# A helical minibinder against a bacterial DUF2442 protein

The starting design was a 91-residue helical minibinder lying across a bacterial DUF2442 domain-containing protein.

Target sequence: MIPKVEQVYPCDDYKIYLYFNDGKVKLYDASHLIEKGVFQKLKDKDFYKERCTVLNNTLAWDLSGNYDPTDCLDLDPLELYKNSIEVADPLEKARLM

Starting binder sequence: SPLTIIEIIAHDFEEIRQMVEAGVPASEIEPMLKRLVTLVGEEPDARHALGVYLTRLRKEDPELFERIADYLEEIGRDNEKFMAWLKHVRQ

This is the structural model for those sequences.
């Protein structure tokens, strides 16, 4: 199975819930990225939250402002799947309330 | 206590889902649809939460997904940011 990210939910603390095509929800810690090259743009919390999306079947930040998959900062979905921790879906708890 | 953005989106999505499934036309749930359009355009947390719920619905009931998406397009058609996002979700 090739993991694909279907949706993302970024939290203010640079932890990001990833919703994978196999139904798993995983928590990725992006805090280490803000020190690396082009990903230093994530230090701008408005950019980090506003532009976070799914492009190229993975976690991405849209540089274009119009969801252009060729103009984004994106991450390898295989590395995301491998390096993120499986967690319960935080949005399912809210739905059951 | 006050509801979070996630709780608001979860409640409104569930209400809209049930009403649309029952055949309620967009005109009778327009205020609720407008609130979602506004929140998604203004609040990233709302946008991401609705995106998760819509993507799951597409997998579970694609016909109902399309009807809800059509209603959201009808209500949100003059909101450029919302429409770009919805087009992205519908891909």
């Amino acid at each position: 199975m090739i993991p694909k990210v279907e949706q993302v939910y970024p939290c203010d603390d640079y932890k990001i819930y990833l919703y994978f095509n196999d139904g798993k929800v995983k928590l990725y810690d992006a805090s280490h990225l803000i020190e690396k090259g082009v990903f230093q743009k994530l230090k701008d919390k408005d950019f980090y939250k506003e532009r976070c999306t799914v492009l190229n079947n993975t976690l991405a930040w849209d540089l274009s402002g119009n969801y252009d998959p060729t103009d984004c900062l994106d991450l390898d979905p295989l590395e995301l799947y491998k390096n993120s921790i499986e967690v319960a879906d935080p949005l399912e708890k809210a739905r059951l309330m | 206590s006050p509801l979070t953005i996630i709780e608001i989106i979860a409640h409104d999505f569930e209400e809209i889902r049930q009403m649309v499934e029952a055949g309620v036309p967009a005109s009778e749930i327009e205020p609720m649809l407008k609130r979602l359009v506004t929140l998604v355009g203004e609040e990233p947390d709302a946008r991401h939460a609705l995106g998760v719920y819509l993507t799951r619905l597409r997998k579970e009931d694609p016909e109902l997904f399309e009807r809800i998406a059509d209603y959201l397009e009808e209500i949100g058609r003059d909101n450029e940011k919302f429409m770009a996002w919805l087009k992205h979700v519908r891909q």

The binder's helix 3 ran over the target strand carrying Gln7 and Tyr9, with charged side chains at either end. Helix 1 leaned on the target's C-terminal helix, around Leu91 and Arg95, while helix 5 reached target Glu50, Thr53 and Tyr67.

All structures and binding outcomes here were computed, and none was measured in an assay. Each variant was made from the best design at that point, the template, and compared with it.

## Helices 1 and 3

Of the starting design and a variant carrying F13Y and I68V, the better predicted binder was the variant. Binder Phe13 had made no steady contact, whereas Tyr13 packed against target Arg95. Position 68, in helix 4, stayed off the interface. An aromatic ring lying along an arginine is a plausible source of the gain, but neither mutation was tested alone. Both were carried forward.

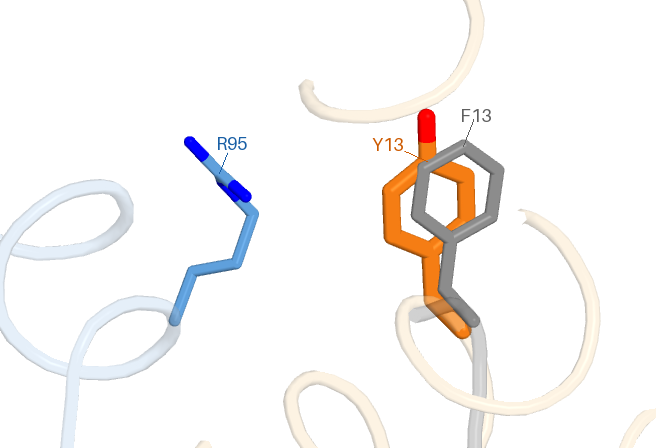
F13Y beside target Arg95, with the old side chain in gray, the new one in orange and the target's residues in blue. Throughout, dashed lines are the polar contacts of just the one model drawn; the discussion ignores those that don't recur across predictions.

With A49G, the complex was predicted to form about as readily as before. The methyl group of binder Ala49 had rested on target Tyr9 and Leu91, which glycine only grazed. That small contact apparently contributed little, and the template was kept.

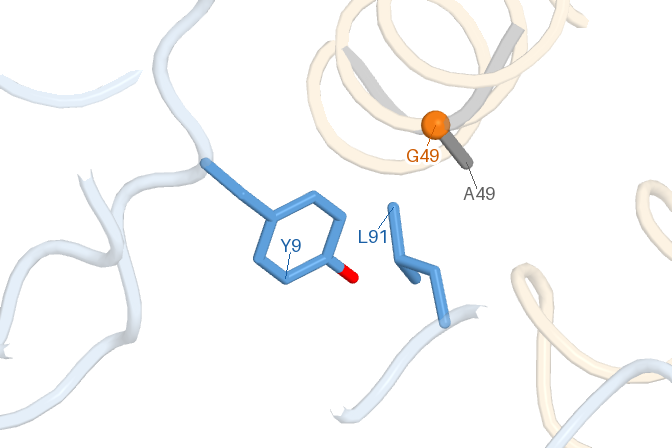
A49G with target Tyr9 and Leu91.

For R47K, the computed verdict was neutral. Lysine preserved the salt bridge that binder Arg47 had made with target Glu50 and added a hydrogen bond to that residue's backbone. Either positive side chain seemed to serve, so arginine stayed.

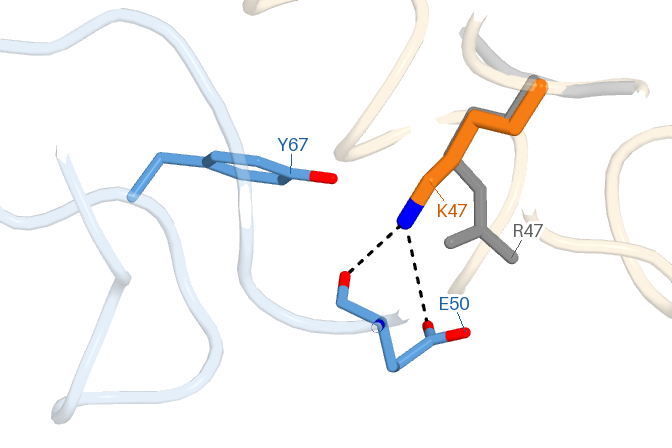
R47K with target Glu50 and Tyr67.

When it came to G51W with V52L, predicted binding got far worse. Binder Gly51 had only brushed target Gln7, while tryptophan pressed on Gln7 and Thr53. Leucine kept valine's contacts with target Gln7, Tyr19 and Leu91 and also reached Tyr9. Helix 1, however, lost packing against target Leu91, Ala94 and Arg95. The added bulk may have levered the binder out of its seat, though the blame could not be divided between the mutations.

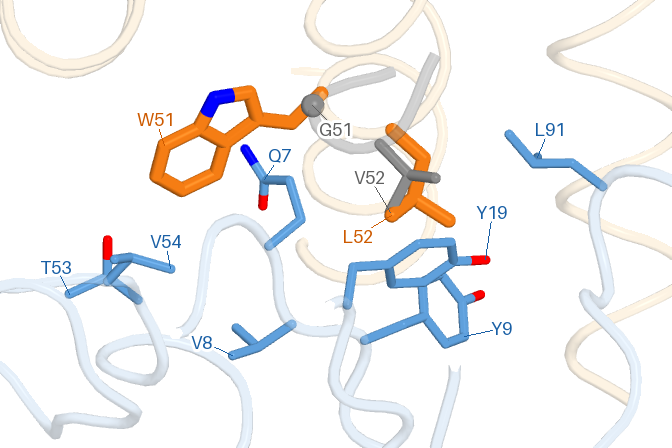
G51W and V52L among target Gln7, Tyr9, Tyr19, Thr53 and Leu91.

## Helix 5

V89E produced tighter predicted binding than the template. Binder Val89 had no steady partner, but the longer, polar glutamate formed a hydrogen bond with target Gln7. Elsewhere, binder Arg56 gained packing on target Glu92, while Asp45 and Ala49 lost packing on target Tyr9 and Leu91, respectively. The new hydrogen bond probably helped secure helix 5 to the target strand, and this variant became the template.

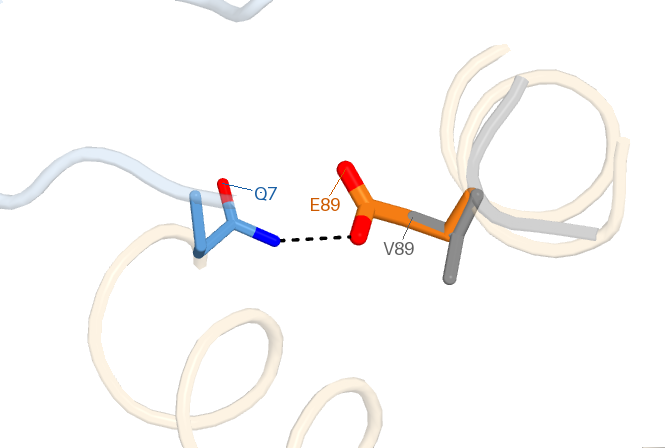
V89E beside target Gln7.

The K81Y form performed on a par with the template in the prediction. Binder Lys81 had formed a salt bridge with target Glu50, and tyrosine replaced it with a hydrogen bond and packing. Binder Arg47 also engaged Glu50 more extensively, which may have compensated for the missing charge. Lysine was retained.

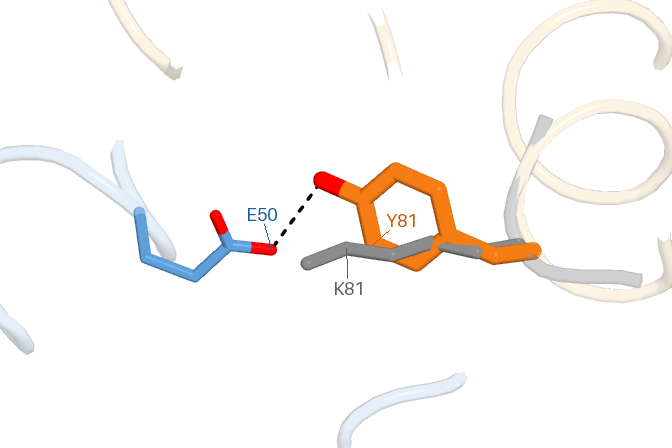
K81Y beside target Glu50.

## Along helix 3

Between the template and D45N, the template was the better predicted binder. Binder Asp45 had formed a salt bridge with target Lys49, albeit close to the like charge of target Asp12. Neutral asparagine gave up both interactions and packed on target Tyr9, while the far end of the helix lost packing on target Glu6. The attraction was apparently worth more than the repulsion cost.

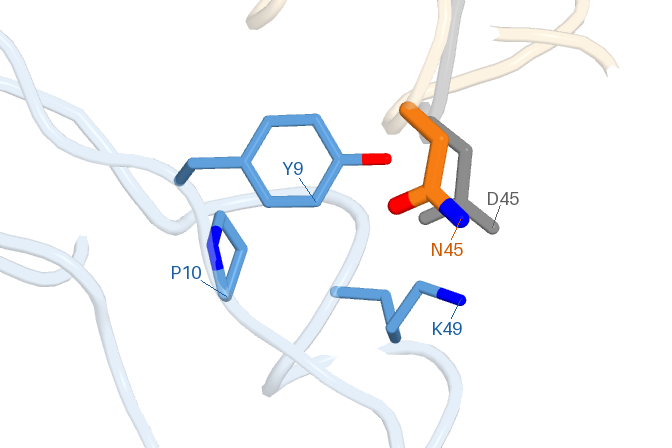
D45N with target Tyr9, Pro10 and Lys49.

After V52Q, the complex was expected to form less readily. Glutamine touched the same target residues as binder Val52, namely Gln7, Tyr19 and Leu91, so the contacts alone did not explain the loss. A likely reason is that a flexible, polar amide suits this largely hydrophobic spot less well than compact valine does.

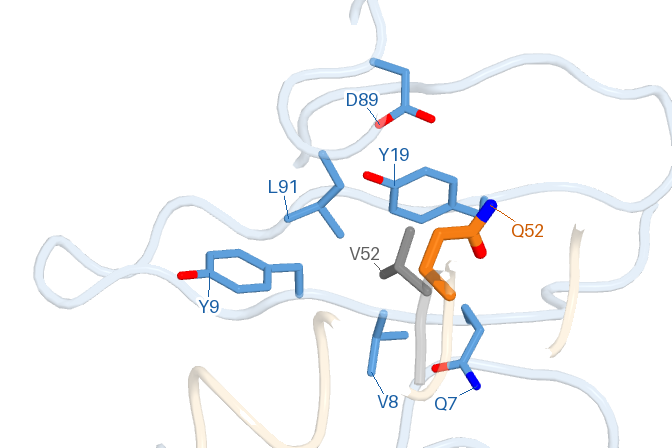
V52Q among target Gln7, Tyr9, Tyr19 and Leu91.

For I5Y with H48G, the modelled verdict was strongly unfavorable. Binder Ile5 had only skimmed target Tyr9, and tyrosine found no steady contact. Binder His48 had packed on target Tyr9 and Pro10 and hydrogen-bonded to the backbone of Cys52, all of which glycine gave up. Helix 1 also lost contacts with target Arg95. Removing the histidine ring looked the likelier cause, although this pair did not isolate it.

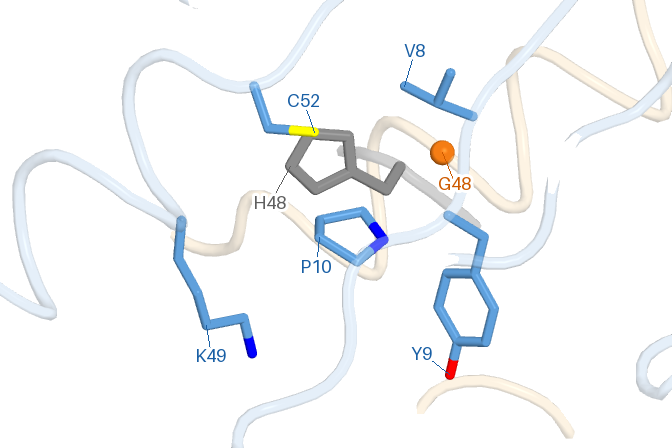
H48G with target Val8, Tyr9, Pro10, Lys49 and Cys52.

With R56K, predicted binding stayed about where it was. Binder Arg56 had bridged target Asp89 and Glu92 while sitting near the positive Arg95. Lysine kept only the Asp89 salt bridge but escaped that repulsion, and the effects may have cancelled. The template was unchanged.

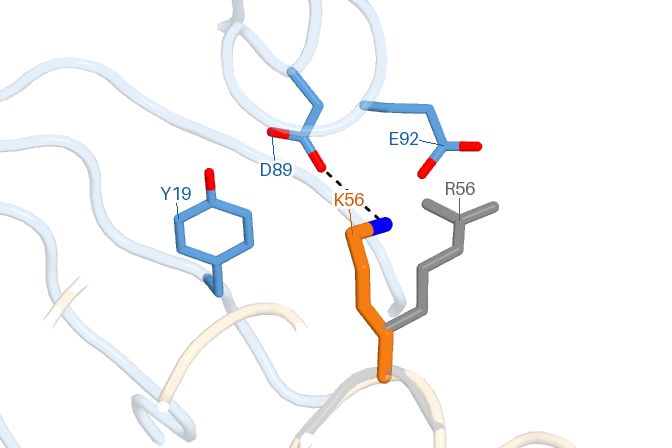
R56K with target Tyr19, Asp89 and Glu92.

H48E together with V52T gave much looser predicted binding. Glutamate at binder position 48 still packed on target Tyr9 but lost Pro10 and the hydrogen bond to the Cys52 backbone. Threonine at 52 kept target Tyr19 and Leu91 but lost Gln7. Placing a charge and a hydroxyl in the middle of the interface probably made burial costlier, though their separate effects were unknown.

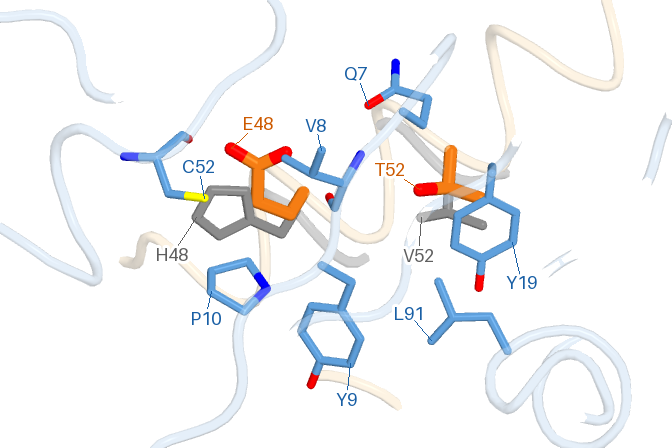
H48E and V52T among target Gln7, Tyr9, Pro10, Tyr19, Cys52 and Leu91.

## Around target Arg95 and Glu50

The form carrying Y13R and R47L was predicted to perform far worse than the template. Arginine at binder position 13 still packed on target Arg95, as tyrosine had, but brought a like charge to it, and binder Glu14 lost its salt bridge there. Leucine at 47 abandoned the salt bridge to target Glu50. Either electrostatic change could have been responsible, or both.

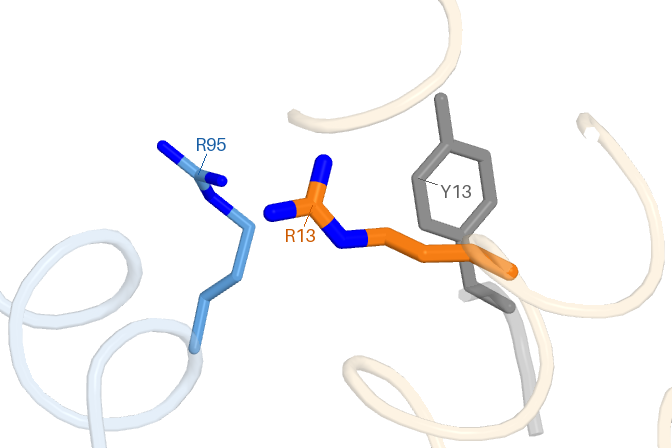
Y13R beside target Arg95.

Of the template and Y53D, the prediction preferred the template. Binder Tyr53 had packed on target Leu91 and Arg95 and hydrogen-bonded to the Leu91 backbone. Aspartate traded all this for a salt bridge with Arg95, and binder Tyr13 and Glu14 lost their hold on that arginine. Complementary charge seemed a poor substitute for a well-seated ring.

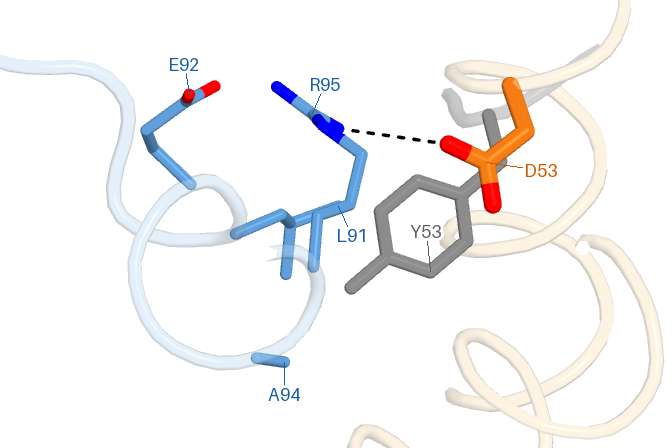
Y53D with target Leu91, Glu92, Ala94 and Arg95.

## Around target Gln7 and Tyr9

With E89Q, the modelled complex formed about as readily as the template's. Glutamine at binder position 89 kept the hydrogen bond to target Gln7, suggesting that this bond, rather than the negative charge, accounted for glutamate's advantage over valine. Glutamate stayed.

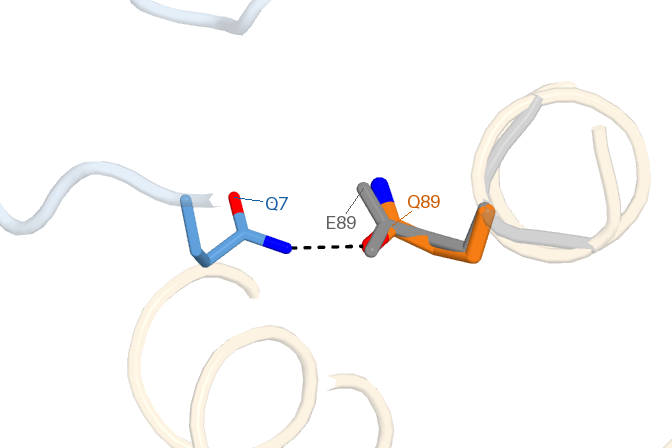
E89Q beside target Gln7.

For H48Q, the predicted verdict was unfavorable. Glutamine reproduced binder His48's packing on target Tyr9 and Pro10 and its hydrogen bond to the Cys52 backbone, and added one to the Lys49 backbone. The contacts therefore did not account for the loss. Perhaps the flat, rigid ring fitted better, which would also agree with the glycine and glutamate variants.

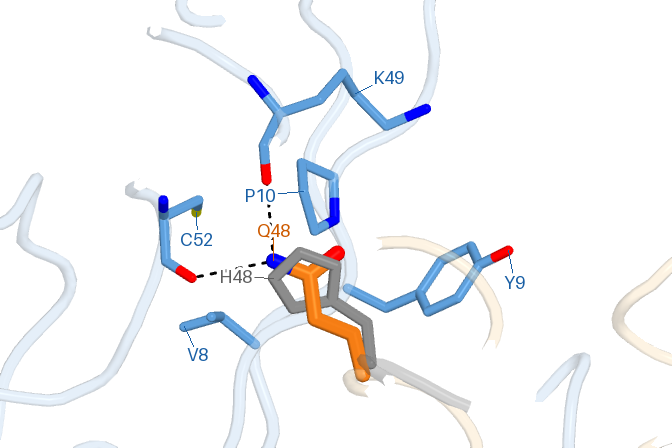
H48Q with target Val8, Tyr9, Pro10, Lys49 and Cys52.

As for A10V with V52Q, computed binding got worse. Binder Ala10 had nestled against target Ala94 and Arg95, whereas valine touched only Arg95, and binder Tyr13 lost its packing there. Gln52 again kept the original valine's partners. Since V52Q alone had also been unfavorable, little could be concluded about A10V.

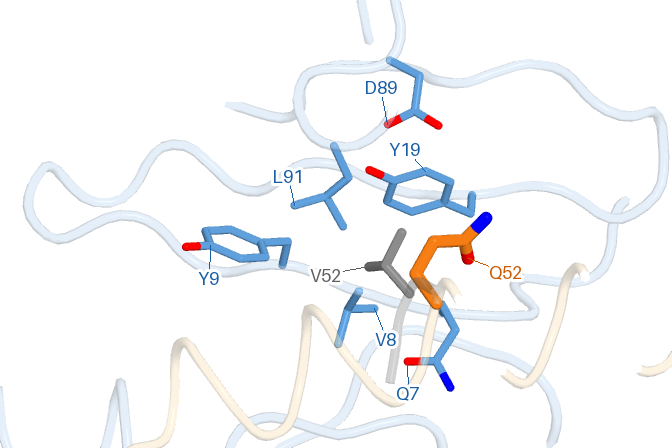
V52Q with target Gln7, Val8, Tyr9, Tyr19, Asp89 and Leu91.

## The whole interface

The best design carried F13Y, I68V and V89E. Its predicted binding was far better than that of the starting design, and its interface was modelled with confidence.

Final binder sequence: SPLTIIEIIAHDYEEIRQMVEAGVPASEIEPMLKRLVTLVGEEPDARHALGVYLTRLRKEDPELFERVADYLEEIGRDNEKFMAWLKHERQ

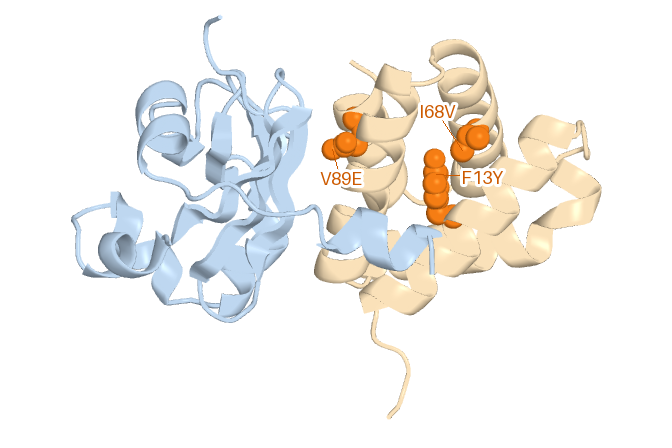
The final complex, with the target in pale blue, the binder in pale orange and the side chains that differ from the start as orange spheres.

The predictions favored a binder anchored by helix 3, with histidine at 48 against target Tyr9 and Pro10, compact hydrophobic valine at 52 against Tyr19 and Leu91, and tyrosine at 53 against Leu91 and Arg95. Around that core, they favored a negative charge at binder position 45 for target Lys49, and glutamate or glutamine at 89 to hydrogen-bond with target Gln7. Tyrosine at 13, facing target Arg95, belonged to the best design but was never separated from I68V. Arginine and lysine served equally at binder positions 47 and 56, as did alanine and glycine at 49, and lysine and tyrosine at 81.

The changes to avoid, by these predictions, were replacing the rings at 48 or 53, putting a polar side chain at 52 and neutralizing 45. Paired mutations also warned against added bulk at 51 and 52, and against a positive charge at 13 combined with loss of the one at 47.